# Antibody swaps against a YciI-like protein

The target is a YciI-like protein from Pseudomonadota.

Target sequence: MKNIFVVILRYIVPIETIDEYRSAHLNFLDHLYTKGVFITSGTQNPRSGGIMLAKAENRSALKTILAEDPFNVHNLAEYQIIEFTPTRYSEKFKAILDETQ

Starting antibody Fv, numbered sequentially along each chain: VH: EVQLQESGPSLVKPSQTLSLTCSVTGDSIRSRDWSWIRKFPGNKLEYMGYIFADGTTYYHPSLKSRISITRDTSKNQYYLQLNSVTTEDTATYYCARLSFDYWGQGTSVTVSS VL: DIVLTQSPATLSVTPGDSVSLSCRASQSVGKALHWYQQKSHESPRLLIKYASELESGIPSRFSGSGSGTDFTLSINSVETEDFGMYFCQQGFGPHPTFGGGTKLEIK

Predicted structure:
Amino acid sequence: MKNIFVVILRYIVPIETIDEYRSAHLNFLDHLYTKGVFITSGTQNPRSGGIMLAKAENRSALKTILAEDPFNVHNLAEYQIIEFTPTRYSEKFKAILDETQ
Amino acid sequence: EVQLQESGPSLVKPSQTLSLTCSVTGDSIRSRDWSWIRKFPGNKLEYMGYIFADGTTYYHPSLKSRISITRDTSKNQYYLQLNSVTTEDTATYYCARLSFDYWGQGTSVTVSS
Amino acid sequence: DIVLTQSPATLSVTPGDSVSLSCRASQSVGKALHWYQQKSHESPRLLIKYASELESGIPSRFSGSGSGTDFTLSINSVETEDFGMYFCQQGFGPHPTFGGGTKLEIK
């Protein structure tokens, strides 16, 4: 069973600049959803960044993937990666954990 | 299957407002992000703007002063308004999902006096 | 804006020929380059996403390659239903832009 990664984005530019690249960022996320990398994502409330929940081979593989995020390429956000091993989860979440990438 | 269909007038006079409707079936507009694109004579495609799942919008900078994209989630429709049109706004207008994987059929709009 | 230049503007071929269509970006777009087909009186149809990933339901005679600034759409053994316009689109910059298109027509 692969570990789960919490990816925390902190915006480092004005919201107006974030909004300019939002469609490119969302297309990047959609692409990674179809590949099974991202489980869920959302904008922080209040709107200061984003959070993504991911499955990846390891931290290094995830960093390589995130380097292609338009928000990363254009230096719009800083990324924090927190890895954890799921030891407790709801029945519906178990199917996601059992998936192979 | 997701389907999109544009509707609205085919002829608009200069200085008037162009209003178009996109009707979506097979998907909920509340759960996705949607766009308007146009194709000018000569096959030039230009995106116009987006309406995101959370209801916020982003517009092409060249259109920002005169474009509005809105939606009615109860009708599963979203809308384009383009104010103060000129003959340069003559184009085929498309609605599409944000990733451009689903497009409407397109509606031809001529701006002429 | 990121400018996409497609060449040739028109390509005349006989069914069964294999062809390559070019798209060049004014700056690197990484792999965020997508290809569309548009036949007469139809809407655009997504063929290739992210330079080389074939969209579901698209025939395998279509393929894409490239990264950065130079991209190619290839059609192996053109069929009669393949004639029409082909557009590239970048999803890297602050807003998407499209190439001017290549018309694929029967010789």

Every structure and binding outcome here is computed; none was measured.

## Light-chain E53P

Taken alone, the light-chain E53P variant is predicted to bind about as tightly as the reference, the best design so far, which for now is the starting antibody. Proline gives up a hydrogen bond to target H31 and a salt bridge with target K35, and only grazes H31. A new hydrogen bond from light-chain K49 to target N27 may compensate. The swap is not kept.

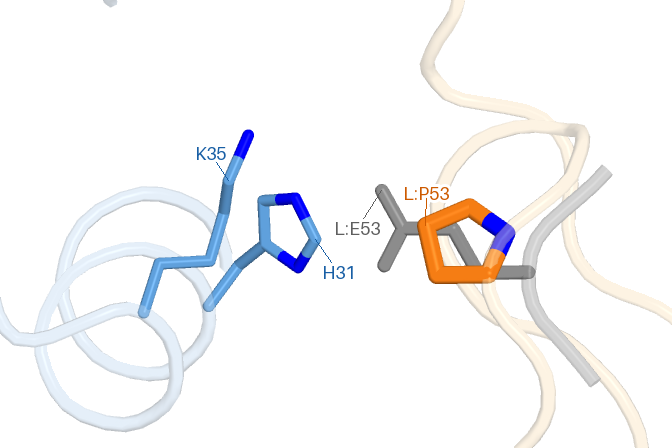
Light-chain E53P beside target H31 and K35, with the old side chain gray, the new one orange and target residues blue. The close-ups each come from a single predicted structure, whose polar contacts are dashed; some don't hold up in repeat predictions, and the text doesn't count them.

## Heavy-chain D54E, light-chain Y50G and G93Y

If the binder takes on these swaps, engagement will likely be severely impaired, and they are dropped. No reliable pose emerges, so only the old contacts offer clues. D54 formed a salt bridge with target R22, while light-chain Y50 hydrogen-bonded to the target N27 backbone and packed against H31. Glycine removes that ring, and tyrosine adds bulk where G93 skimmed target Y21 and A24. Any of the swaps could be responsible.

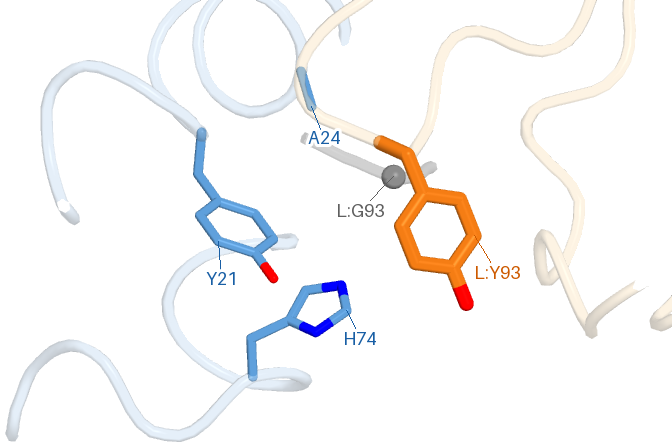
Light-chain G93Y with target Y21, A24 and H74.

## Heavy-chain Y50S and Y58F, light-chain F92W

This variant is predicted to bind less strongly than the reference and is set aside. F58 still packs against target D19 and E20, and W92 keeps the contacts with target V73 and H74. The visible loss is at heavy-chain 50, where tyrosine rested on target S23 and serine hardly reaches it. That makes Y50S a suspect, though it is not isolated.

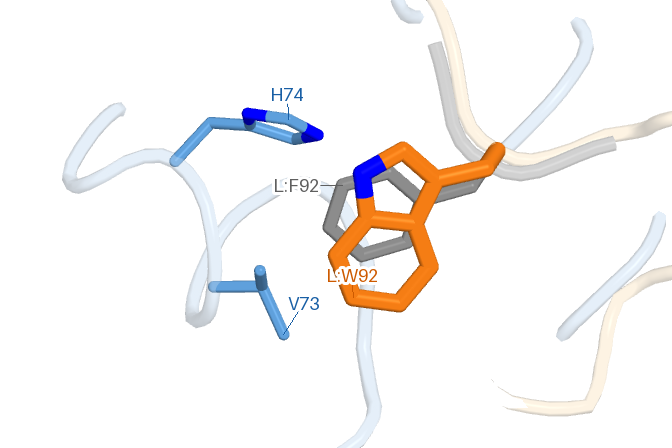
Light-chain F92W with target V73 and H74.

## Heavy-chain T56Y, light-chain K31T

Carrying these swaps, the design is expected to be a stronger binder, and it becomes the reference. In heavy-chain CDR-H2, position 56 trades a hydrogen bond to target R22 for packing against target R47. Aromatic rings often lie well against arginine, which could explain the gain. Light-chain 31 has no lasting target contact before or after, but its contribution cannot be excluded.

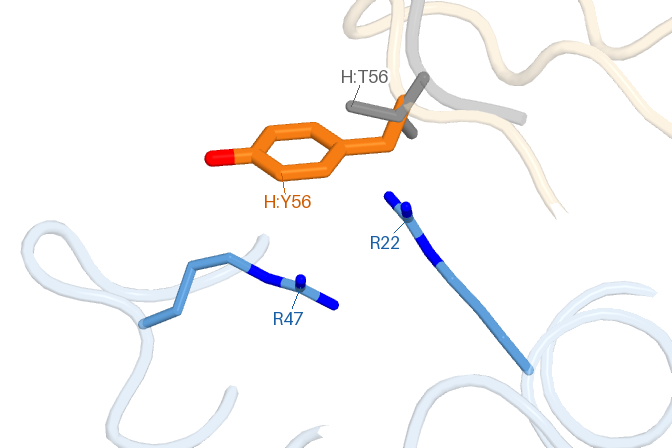
Heavy-chain T56Y with target R22 and R47.

## Heavy-chain Y58E, light-chain Y50F and P94I

In silico, these swaps should sharply lower affinity, and none is kept. No dependable pose is found. Y58 packed against target D19 and E20, where glutamate might be repelled. Light-chain F50 lacks the hydroxyl suited to bonding with the target N27 backbone, and isoleucine reshapes a position that rested on target E20 and Y21. Their effects cannot be separated.

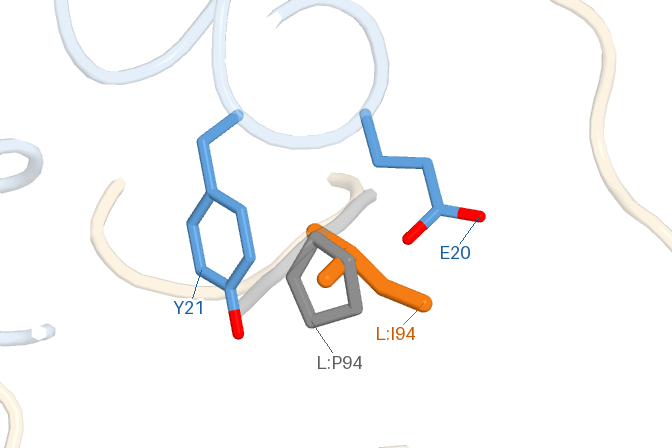
Light-chain P94I with target E20 and Y21.

## Light-chain E53D

When light-chain E53D is applied, predicted binding should persist about unchanged, so the reference stays. Although shorter, aspartate retains the hydrogen bond and packing with target H31 and the salt bridge with K35. Light-chain Y50 shifts its hydrogen bond from the backbone of target N27 to that of F28.

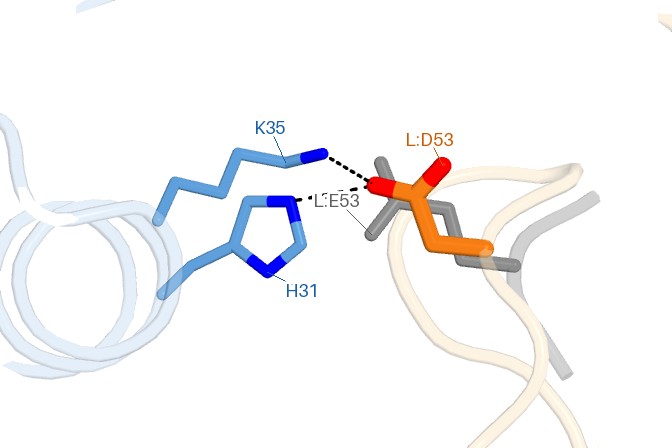
Light-chain E53D with target H31 and K35.

## Heavy-chain Y50F and L98V, light-chain P94I

Taken together, these swaps are predicted to leave binding far weaker, and they are discarded. F50 still packs against target S23, and I94 against target E20 and Y21. In CDR-H3, however, L98 lay on target S23 and L26, whereas the shorter valine only brushes N27. Lost hydrophobic packing is a plausible cause, though the other swaps may contribute.

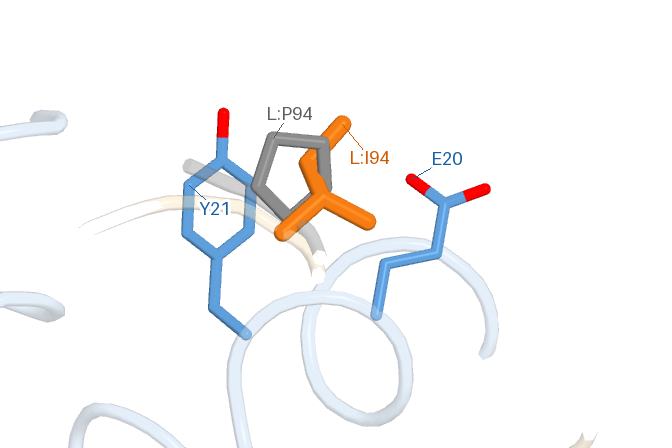
Light-chain P94I with target E20 and Y21.

## Heavy-chain Y50Q

If the binder takes on heavy-chain Y50Q, engagement will likely be impaired, so tyrosine stays. Glutamine makes only glancing contact with target S23, much as serine did. This lone swap suggests that a flexible polar side chain cannot replace the ring's broad packing surface.

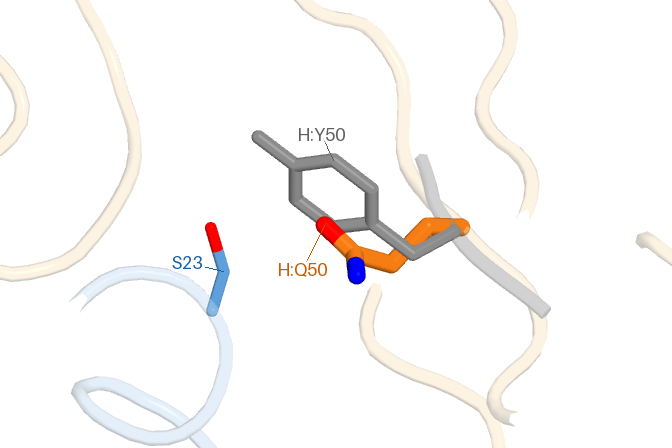
Heavy-chain Y50Q with target S23.

## Heavy-chain Y50R

The heavy-chain Y50R variant is predicted to bind far less strongly than the reference and is dropped. Where tyrosine packed against target S23, arginine yields no credible pose. A long, charged side chain may be hard to accommodate at this packing site.

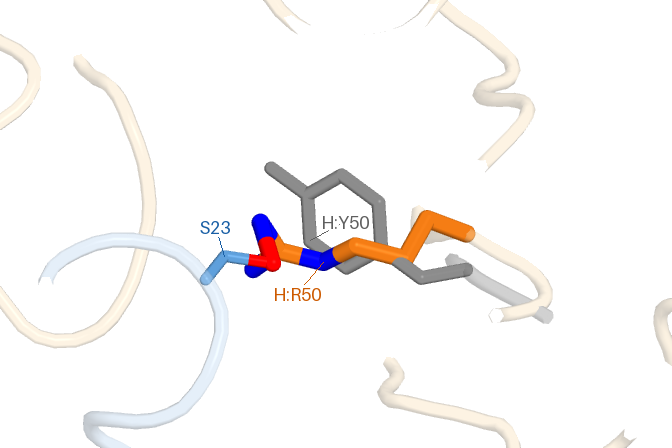
Heavy-chain Y50R with target S23.

## Heavy-chain Y50R and Y58L, light-chain Y50F

Carrying these swaps, the design is expected to be a much weaker binder, and the reference stands. Again the pose is unresolved. The replaced tyrosines contacted target S23, D19 and E20 from the heavy chain, and N27 and H31 from the light chain. Since Y50R alone caused a large predicted loss, we learn little about its companions.

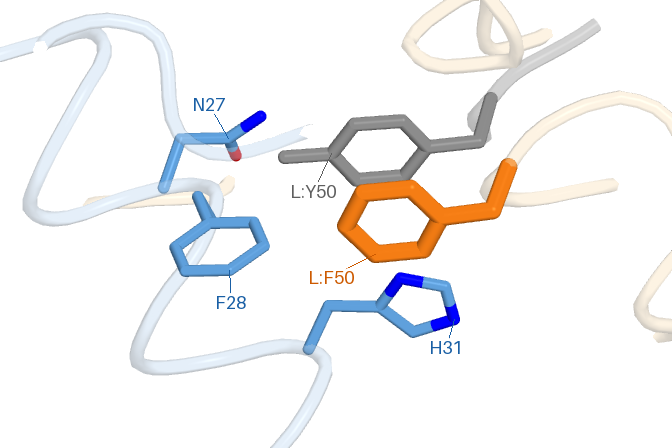
Light-chain Y50F with target N27, F28 and H31.

## Light-chain F92L

In silico, light-chain F92L should raise affinity, and this variant becomes the reference. Phenylalanine in CDR-L3 packed against target V73 and H74. Leucine packs against P70 and V73 instead, keeping the backbone hydrogen bond to H74. Its smaller, branched shape seems to fit this nonpolar patch better than a flat ring.

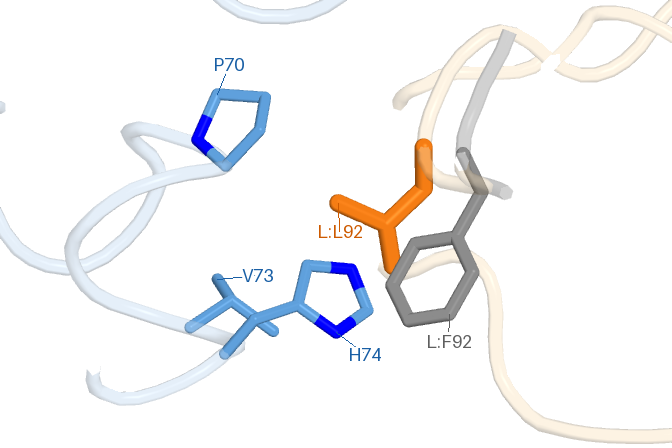
Light-chain F92L with target P70, V73 and H74.

## Heavy-chain Y58G, light-chain L92F

When these swaps are applied, predicted binding should weaken greatly, so neither is kept. Glycine loses the packing against target D19 and E20. F92 moves from target P70 back to H74, now without the backbone hydrogen bond. Reversing F92L should cost something, but the size of the drop suggests that the heavy-chain Y58 ring matters too.

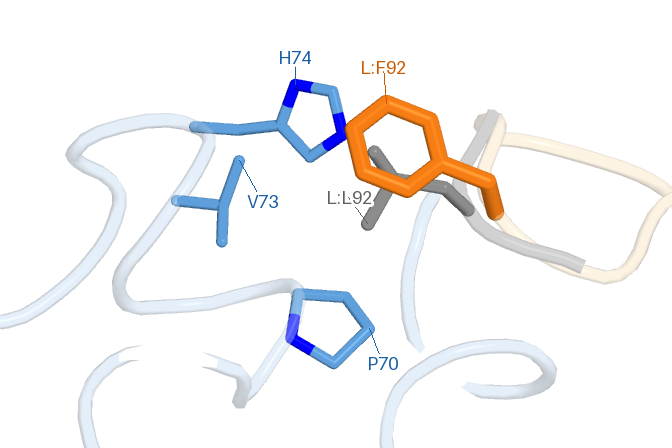
Light-chain L92F with target P70, V73 and H74.

## Light-chain E53D, G91S and P94A

Taken as a whole, this variant is predicted to bind more tightly, and it becomes the reference. G91 only skimmed target A24, whereas serine packs against N27. A94 preserves the packing with target E20 and Y21, and D53 keeps the contacts with target H31 and K35. E53D was neutral earlier, which points toward the CDR-L3 swaps without distinguishing between them.

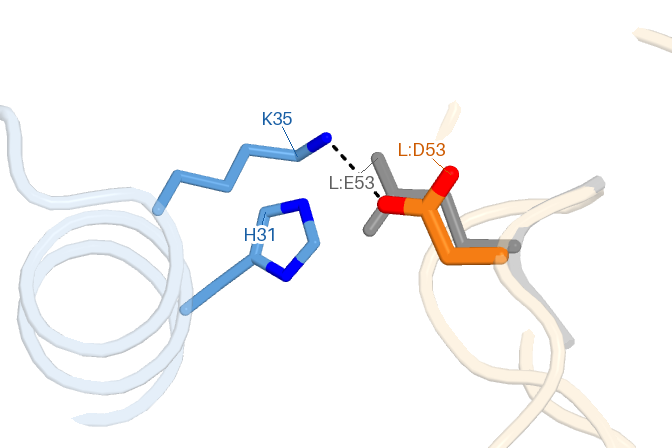
Light-chain E53D with target H31 and K35.

## Light-chain K49H and G93S

If the binder takes on these swaps, engagement will likely be preserved, and the reference stays. Framework position 49 still packs against target H31 and adds a hydrogen bond to N27. S93, like glycine, only brushes target Y21, A24 and H74. Elsewhere, heavy-chain Y56 gains packing with target D19 and heavy-chain S99 hydrogen-bonds to target D30, while light-chain D53 stops packing against H31. These shifts bring no clear predicted benefit.

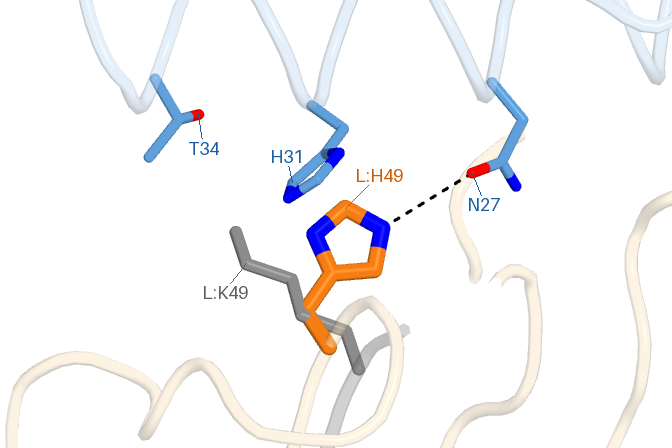
Light-chain K49H with target N27, H31 and T34.

## Heavy-chain I29V

The heavy-chain I29V variant is predicted to bind about as strongly as the reference and is not adopted. Neither side chain at this CDR-H1 position holds a contact with the target, so trimming one carbon plausibly matters little.

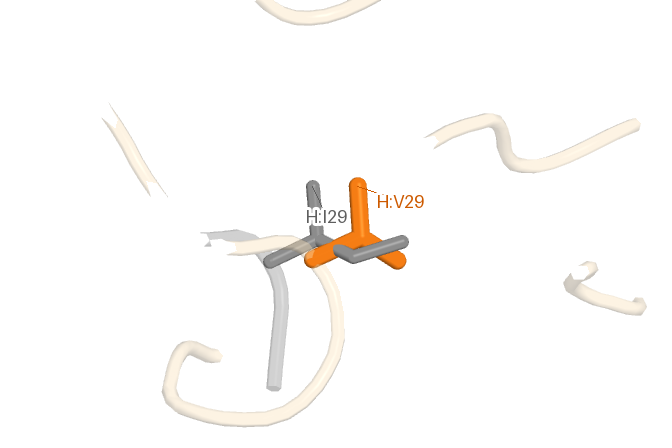
Heavy-chain I29V, with no target residue close enough to draw.

## Light-chain E55Q

Carrying light-chain E55Q, the binder is expected to be about the same in strength, and the reference stands. The swap removes a charge in CDR-L2, but neither residue makes a sustained target contact.

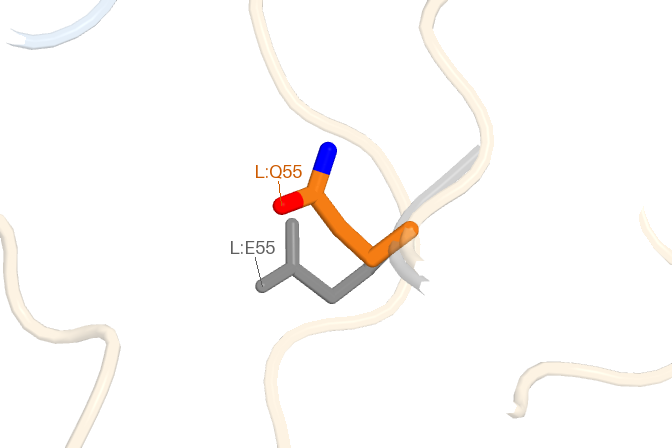
Light-chain E55Q, with no target residue close enough to draw.

## The final design

The best design carries heavy-chain T56Y and light-chain K31T, E53D, G91S, F92L and P94A. It is predicted to bind far better than the starting antibody, with a confidently modelled interface.

Final sequence: VH: EVQLQESGPSLVKPSQTLSLTCSVTGDSIRSRDWSWIRKFPGNKLEYMGYIFADGYTYYHPSLKSRISITRDTSKNQYYLQLNSVTTEDTATYYCARLSFDYWGQGTSVTVSS VL: DIVLTQSPATLSVTPGDSVSLSCRASQSVGTALHWYQQKSHESPRLLIKYASDLESGIPSRFSGSGSGTDFTLSINSVETEDFGMYFCQQSLGAHPTFGGGTKLEIK

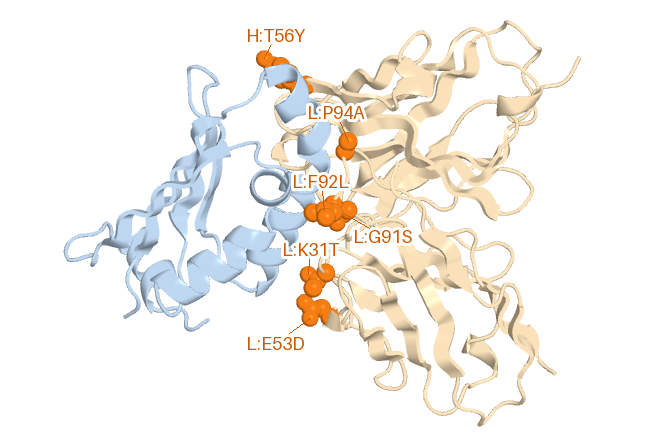
The final complex, with the target pale blue, the binder pale orange and side chains that differ from the start as orange spheres.

## What this target wants from a binder

The predictions favor broad packing against the target's helical surface. On the heavy chain, that means tyrosine at 50 against target S23, a ring at 58 against D19 and E20, and leucine at 98 against S23, L26 and N27. Heavy-chain F52 covers target R22 and L26 but was never varied, and D54 supplies an acid for R22. Heavy-chain Y56 arrived with a predicted gain, although its contact with target R47 is not evident in the final model.

On the light chain, the predictions favor leucine over phenylalanine at 92, against target P70 and V73. They also favor the combination containing small residues at 91 and 94, serine against target N27 and alanine against E20 and Y21. Light-chain Y50 offers hydrogen bonds to the target N27 and F28 backbone and packs against H31. Either acid at light-chain 53 pairs with target K35, but that salt bridge appears dispensable.

The clearest swaps to avoid are glutamine and especially arginine at heavy-chain 50. Shortening heavy-chain L98, removing the heavy-chain Y58 ring or replacing light-chain Y50 also looks risky, though each was tried only alongside other swaps.